# Mutating a minibinder against an ABM domain protein

The surface we are looking at is a helix lined with acidic side chains and leucines, together with the loop that follows it. It belongs to an ABM domain-containing protein from Acidocella, and a helical minibinder of 89 residues covers it.

Target sequence: MLSTLIILRAKPGRENAIREALLDLAELTGLQEPGTLQLSLVQDPHDAGLFALTARCRDEAALSAYHNSDPMNRFLFFARDLLDGPMIRVAGPELFALG

Starting binder: SEEERFRMLKRRLIRILLKAKQAARKGKKLKLTKEEKKALKDIKKAVKGDKDFAKELKSIVAKAIKSADPDDGIDAVKSLKDIYVAIFQ

Predicted starting complex, target first:
């Protein structure tokens, strides 16, 4: 099992566009990536521009498929000029998971 | 706008397809609400009127059918195919 985390900040005034694009990414991933077993999207309730997307992948091949998926590529292209600073990415073998 | 309408119809379709997969994983029959049935009718009308939109939605549904996990069971594939027929035929 591997987990991945993306944290990103939308530019001021772009929060809704980023939220909708992240929802599209999350929903299409859930539909089209069978090796992505869990997926969660969060918008911070106290900072509307701050988002986190987490995924739990069965194996390295599933993680690669998720990271290189058409929905992911479409999101990264769409968001390239809408983010306030770089994305934070963490991915790897799970050191601990409850559930 | 028409772009916003197509985006909303696409999202409604994706959520219905997810519901079908989730129902099958739980061994439950897919039950669509009145609103979801109306959404499928609206999607059918929209795809008849726009070839590019039809192509996009066909690709989404076809990928969902192709990517169905064996653990989703045969009912998931059947439900996804039934939705395809309801929209494109």
């Amino acid at each position: 099992m591997l987990s991945t985390l993306i944290i990103l900040r939308a530019k001021p005034g772009r929060e809704n566009a980023i939220r909708e694009a992240l929802l599209d990414l999350a929903e299409l991933t859930g539909l089209q990536e069978p090796g992505t077993l869990q997926l969660s999207l969060v918008q911070d309730p106290h900072d509307a521009g701050l988002f986190a997307l987490t995924a739990r992948c069965r194996d390295e091949a599933a993680l690669s498929a998720y990271h290189n998926s058409d929905p992911m590529n479409r999101f990264l292209f769409f968001a390239r000029d809408l983010l306030d600073g770089p994305m934070i990415r963490v991915a790897g073998p799970e050191l601990f998971a409850l559930g | 706008s028409e772009e916003e309408r197509f985006r909303m119809l696409k999202r409604r379709l994706i959520r219905i397809l997810l519901k079908a997969k989730q129902a099958a994983r739980k061994g439950k029959k897919l039950k669509l609400t009145k609103e979801e049935k109306k959404a499928l009718k609206d999607i059918k009308k929209a795809v008849k009127g726009d070839k590019d939109f039809a192509k996009e939605l066909k690709s989404i549904v076809a990928k969902a059918i192709k990517s169905a996990d064996p653990d989703d069971g045969i009912d998931a594939v059947k439900s996804l195919k039934d939705i395809y027929v309801a929209i494109f035929q």

From the binder's first helix, R7, R11 and R15 form salt bridges along the target's E20, D24 and E27. Binder I14, L17 and L18 cover the stretch from target E27 to L31. The third helix lies against the target's L28, L31, Q32 and P34, and reaches its R58.

Every structure and binding effect here comes from a model, so none should be taken as an experimental result. We compare each mutant with the best design so far.

## K63→T and A64→L

With K63→T and A64→L, predicted affinity falls. In the binder's third helix, K63 rests against target Q32 and A64 against target L31. The mutant cannot be placed reliably, so we have no new contacts to read. Leucine may be too bulky here, but the threonine could also be responsible. We keep the starting design.

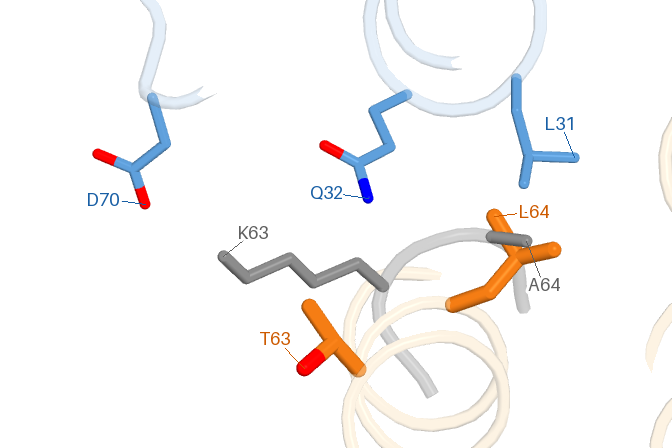
K63→T and A64→L near target L31, Q32 and D70, with old side chains gray, new ones orange and target residues blue. Dashes in these pictures mark polar contacts in a single prediction; the text goes by what most predictions agree on, which may be fewer bonds.

## P70→E

P70→E is expected to enhance affinity. The proline, in the third helix, has no lasting contact, whereas the glutamate lies against target P34. Next door, binder D71 gains a hydrogen bond to the target's G35 backbone and a salt bridge with its R58. Binder K21 adds a bond to the target's G30 backbone, although R11 loses some contacts. Replacing a rigid proline plausibly lets this stretch settle against the loop. We carry E70 forward.

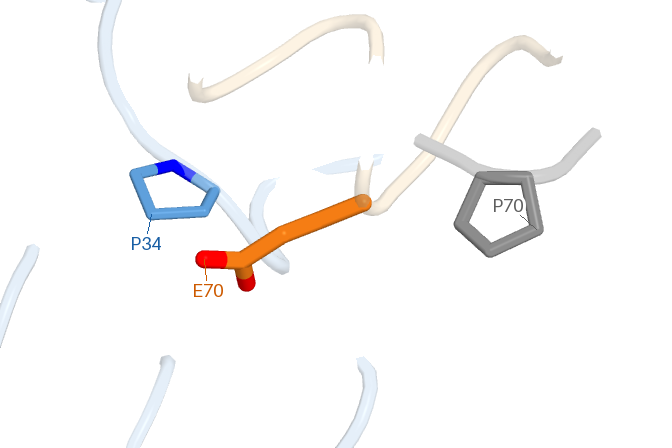
P70→E beside target P34, with the old binder laid onto the new pose.

## A64→G

When we make A64→G alone, predicted affinity rises. Alanine presses on target L31, while glycine only grazes L31 and Q32. Less contact is an odd route to improvement, and glycine usually destabilizes a helix. Perhaps losing the methyl group lets the two proteins sit more comfortably together, which would also fit the earlier result with leucine. G64 joins the best design so far.

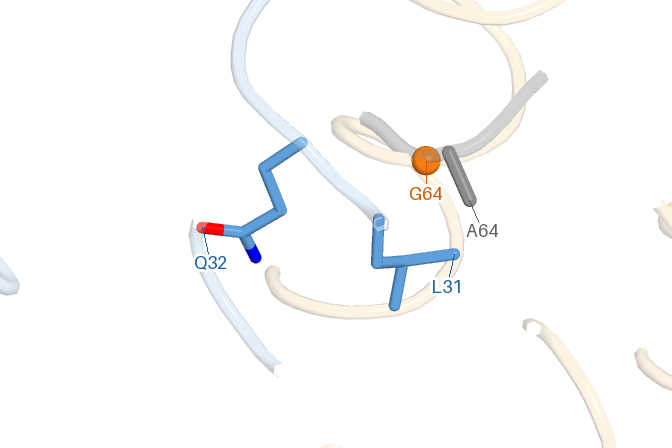
A64→G facing target L31 and Q32.

## R11→H and S67→R

Pair R11→H with S67→R, and predicted affinity falls sharply. Binder R11 gives up its salt bridges with target E20 and D24, and the shorter, mostly neutral histidine hydrogen-bonds to E27 instead. At 67, serine simply touches target Q32, whereas arginine spreads over Q32 to P34 and bonds to the backbone of T29, G30, E33 and T36.

That looks impressive, but binder K21 loses its bond to target L31, and binder D71 slips off target P34. Lost charge pairing or crowding could be the cause. We keep neither mutation.

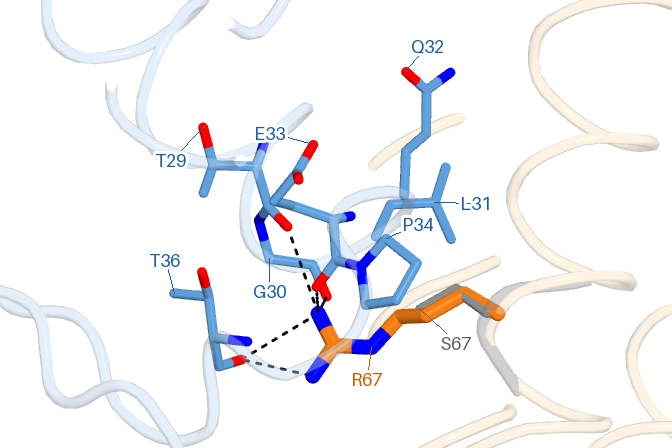
S67→R among target residues T29 to P34 and T36.

## L18→I, K21→N and K63→T

The combination of L18→I, K21→N and K63→T is expected to reduce affinity. Binder I18 still covers target E27, G30 and L31, and T63 still meets Q32. The visible difference is at 21, where lysine bonds to the target's G30 and L31 backbone and asparagine makes no stable contact. Lysine's reach and charge suit the exposed carbonyls at a helix end, so its loss is a reasonable suspect. Binder E70 and D71 also lose loop contacts, and we move on without these mutations.

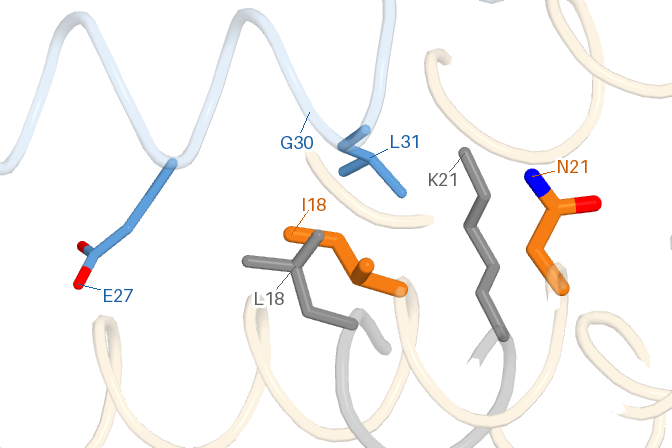
L18→I and K21→N by target E27, G30 and L31.

## S59→H and S67→Q

S59→H with S67→Q brings a steep fall in predicted affinity. Binder position 59 stays clear of the target with either side chain. Q67 extends beyond serine's partner, target Q32, to L31, E33 and P34. Again a longer residue at 67 touches more in a mutant that fares worse. Space may be tight here, though neither mutant changes 67 alone. Both serines stay.

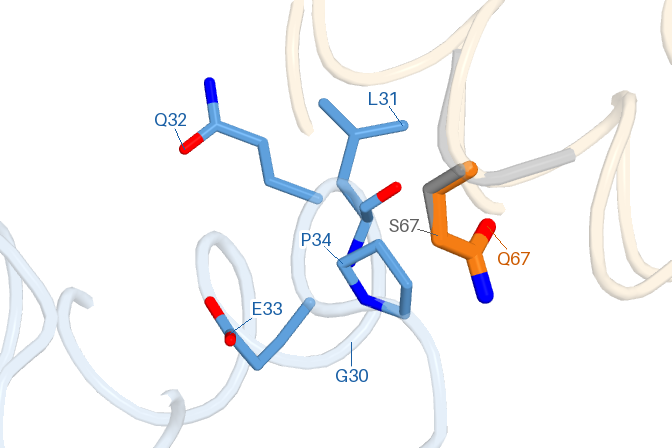
S67→Q against target residues G30 to P34.

## I14→V, I60→L and D71→E

For I14→V, I60→L and D71→E together, predicted affinity falls. Binder V14 keeps target E27 and L28 but loses L31. L60 settles on target L28 and L31, where isoleucine only skims L31 and Q32. E71 keeps target P34 and the R58 salt bridge but loses the G35 backbone bond, perhaps because the longer chain misplaces its carboxylate. Binder K10 also approaches the like-charged target R74. We cannot single out a cause, and the mutant is dropped.

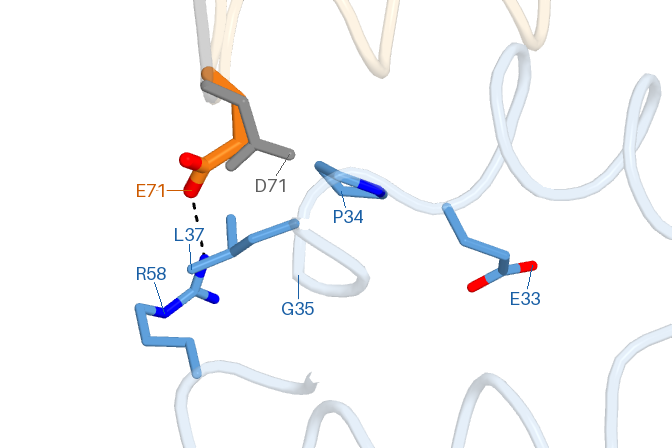
D71→E with target E33, P34, G35, L37 and R58.

## D50→N and S67→A

With D50→N and S67→A, predicted affinity rises. Position 50 is in a binder loop and has no regular target partner before or after. A67 keeps serine's contact with target Q32 and adds P34, while binder D71 now reaches target L37. A small, nonpolar, helix-favoring residue seems suited to this spot, although removing the charge at 50 may contribute. Both mutations enter the best design so far.

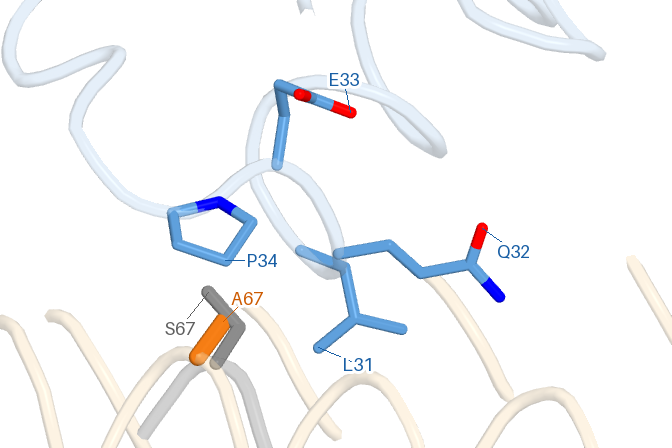
S67→A next to target residues L31 to P34.

## L17→K, K21→A and I60→V

Making L17→K, K21→A and I60→V is expected to reduce affinity greatly. Beforehand, binder L17 leans on target L31, K21 bonds to the G30 and L31 backbone, and I60 brushes L28, L31 and Q32. Afterward, no dependable binding arrangement emerges. Putting a charge against a leucine while deleting a hydrogen-bond donor could well be costly, but that is inference. We discard the set.

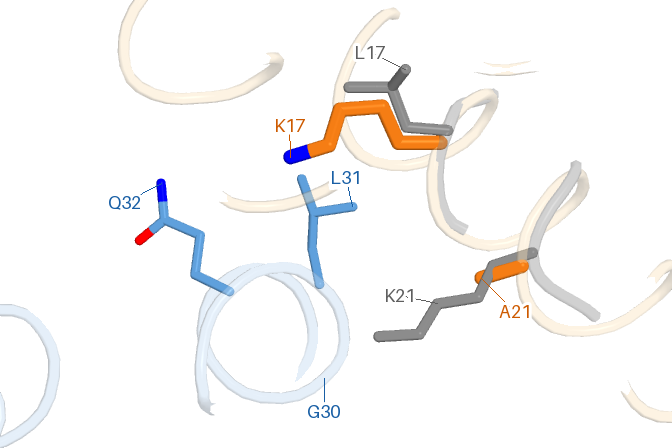
K21→A and L17→K near target G30, L31 and Q32, with the mutant laid onto the earlier design's pose.

## L18→I and K63→D

Under L18→I and K63→D, predicted affinity falls a long way. Binder I18 keeps target E27 and L31 but loses G30. D63 touches target Q32 as lysine does, and binder R25 gains a bond to the target's L37 backbone. These modest shifts hardly explain the size of the loss. One possibility is that turning a positive charge negative is unwelcome beside so acidic a surface. L18 and K63 remain.

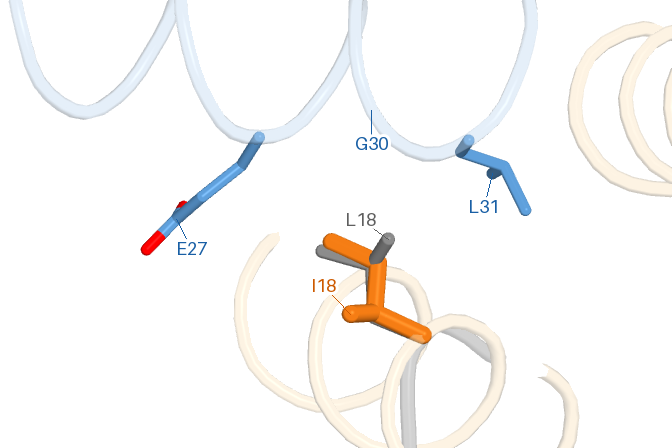
L18→I over target E27, G30 and L31.

## G64→A, A67→S and D72→S

Now take G64→A, A67→S and D72→S: predicted affinity falls markedly. The first two undo earlier mutations, so A64 presses on target L31 again and S67 keeps Q32 but loses P34. Position 72 stays off the target. Binder D71 loses its hold on target G35, L37 and R58, while binder K63 gains a salt bridge with target D70. Slightly larger side chains may shift the third helix away from the loop, though an indirect effect of S72 is possible. We retain none of them.

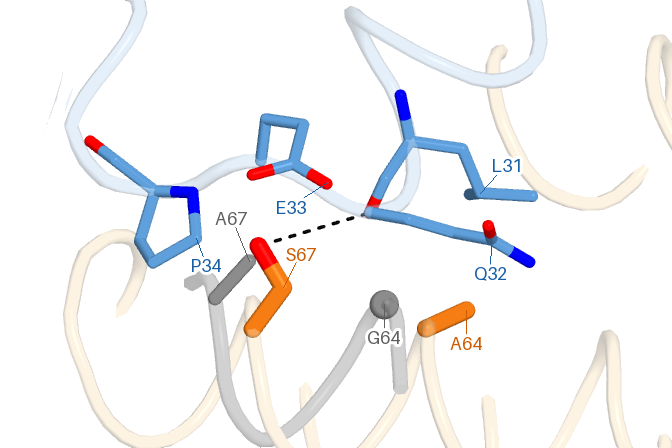
A67→S and G64→A opposite target residues L31 to P34.

## Q22→K

Q22→K, in the first helix, is expected to reduce affinity. Neither side chain stays in contact with the target, and the only difference at the interface is that binder D71 loses target L37. The contacts offer no clear explanation. We stay with Q22.

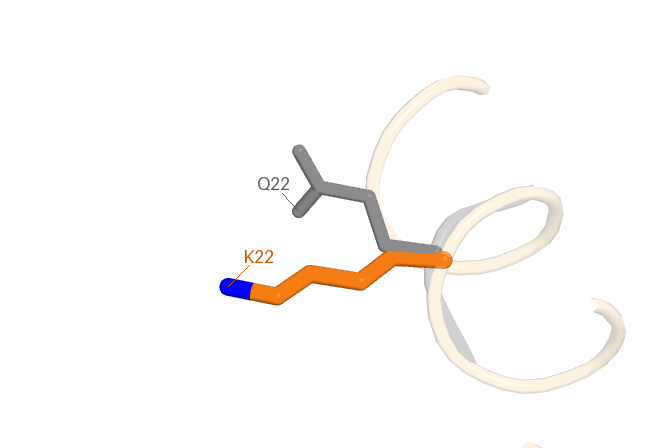
Q22→K, with no target residue close enough to draw.

## I14→V

With I14→V by itself, predicted affinity is essentially unchanged. Valine is a little smaller but still branched and hydrophobic, and here it meets the same target residues, E27, L28 and L31. This suggests that the earlier loss with V14 owes more to I60→L or D71→E, although the surrounding design differs. With nothing gained, we keep I14.

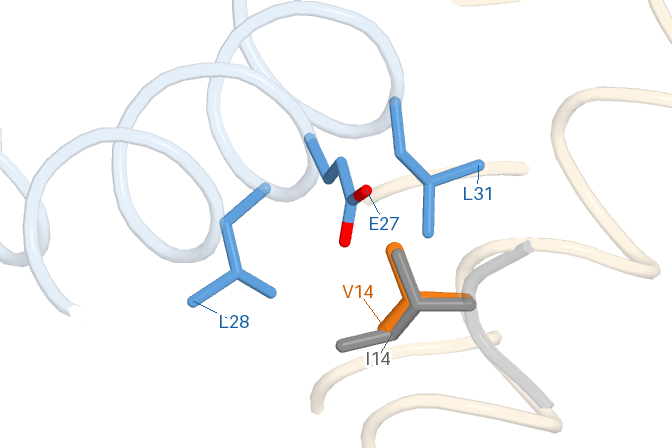
I14→V against target E27, L28 and L31.

## R15→Y, L17→Y and K63→F

Introduce R15→Y, L17→Y and K63→F, and predicted affinity falls heavily. The original residues supply a salt bridge with target E27, contact with L31 and contact with Q32, respectively. The mutant's position on the target is too uncertain to interpret. Aromatic rings may crowd this surface, and the binder also sheds positive charge. These mutations go no further.

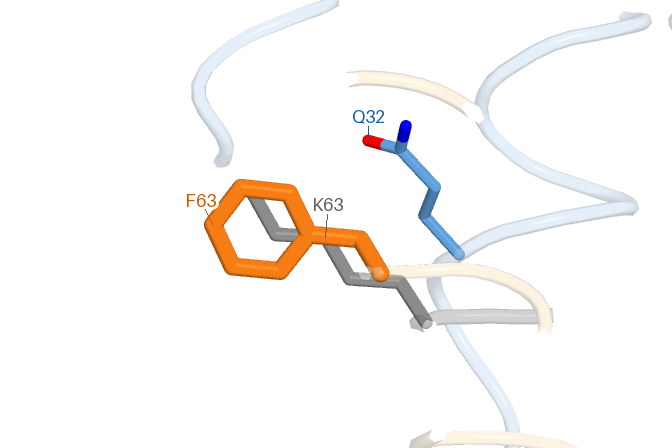
K63→F beside target Q32.

## R12→K, A62→L and L80→M

Together, R12→K, A62→L and L80→M are expected to enhance affinity. Positions 12 and 62 make no persistent target contact in either form. Neither does L80, in the fourth helix, but the flexible methionine reaches target L31. Binder R25 gains a bond to the target's L37 backbone, while K21 keeps its bond to G30 and loses the one to L31. Extra hydrophobic cover for L31 is an attractive explanation, but no mutant isolates it. All three mutations pass into the best design so far.

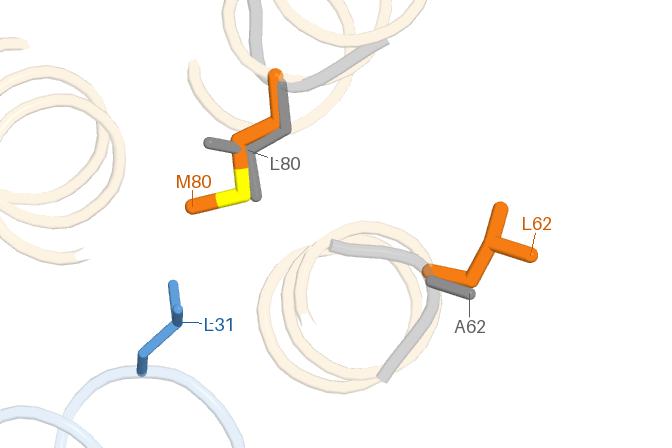
L80→M and A62→L, shown with target L31.

## K21→E, I60→L and K63→Y

K21→E, I60→L and K63→Y give a large fall in predicted affinity. Going in, binder K21 bonds to the target's G30 backbone, I60 lightly touches L28, L31 and Q32, and K63 rests on Q32. The mutant yields no trustworthy complex. Glutamate cannot normally donate lysine's hydrogen bond, and losing both lysines may weaken attraction to the acidic target. We leave these mutations behind.

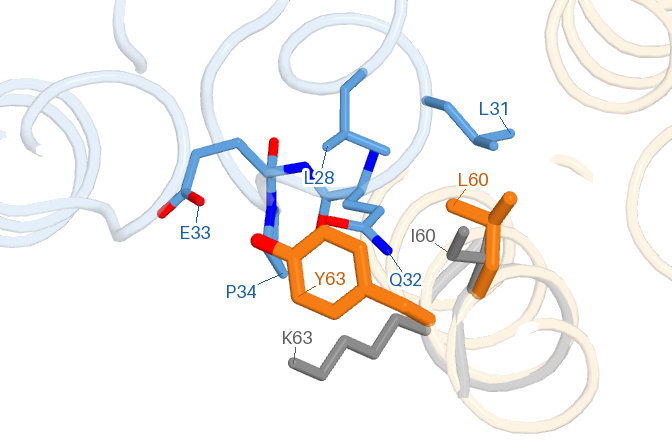
I60→L and K63→Y near target L28 and L31 to P34, with the mutant laid onto the earlier design's pose.

## D52→E

After D52→E, predicted affinity holds about level. This third-helix position has no consistent target contact with either residue, and the mutation preserves its charge, so little change makes sense. D52 stays.

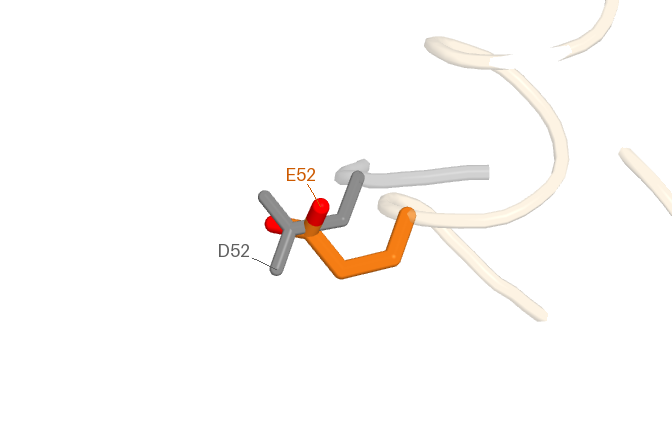
D52→E, with no target residue near enough to show.

## L18→S

L18→S is expected to reduce affinity substantially. Leucine spreads over target E27, G30 and L31, while serine only just reaches E27 and L31. Glycine leaves room on the target helix that a sizeable hydrophobic side chain can fill, and a small polar one probably leaves a gap. Because this mutation stands alone, it is good evidence for keeping L18, as we do.

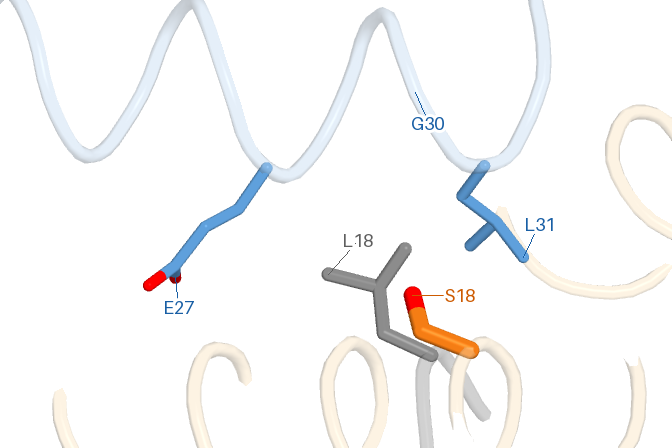
L18→S facing target E27, G30 and L31.

## D71→I

With D71→I, predicted affinity falls steeply. Aspartate touches target P34 and L37, accepts a hydrogen bond from the G35 backbone and pairs with R58. Isoleucine keeps only P34. Binder I14 and R25 also lose contacts, and a new salt bridge from binder K63 to target D70 does not make up the difference. The site appears to need a well-placed carboxylate, so we keep D71.

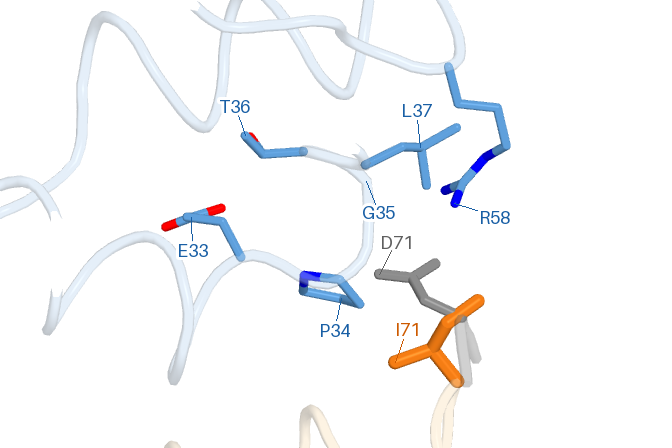
D71→I with target residues E33 to L37 and R58.

## What this target wants

The best design overall carries R12→K, D50→N, A62→L, A64→G, S67→A, P70→E and L80→M. Its predicted affinity is far above that of the start, and its interface is modelled with confidence.

Final binder: SEEERFRMLKRKLIRILLKAKQAARKGKKLKLTKEEKKALKDIKKAVKGNKDFAKELKSIVLKGIKAADEDDGIDAVKSMKDIYVAIFQ

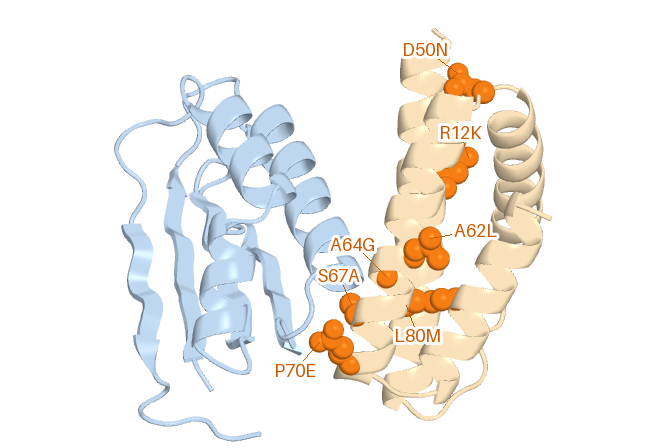
The final complex, with the target pale blue, the binder pale orange and side chains that differ from the start as orange spheres.

The predictions favor hydrophobic side chains around target L31, supplied by binder positions 14, 17, 18 and 80. Leucine at 18 has the clearest support, while 14 accepts isoleucine or valine. Around that patch they favor positive residues: R11 and R15 facing the target's E20, D24 and E27, K21 at its helix end, and K63 beside its Q32. The evidence for those comes from combined mutations, so it is less direct.

Along the third helix, the predictions favor glycine at 64, alanine at 67 and glutamate over proline at 70. At 71 they favor aspartate, which engages both the target's G35 backbone and R58.

They argue against bulk at 64 or 67, a small polar residue at 18, a hydrophobic one at 71, and stripping positive charge from the interface. On this surface, a side chain that touches more of the target does not necessarily raise predicted affinity.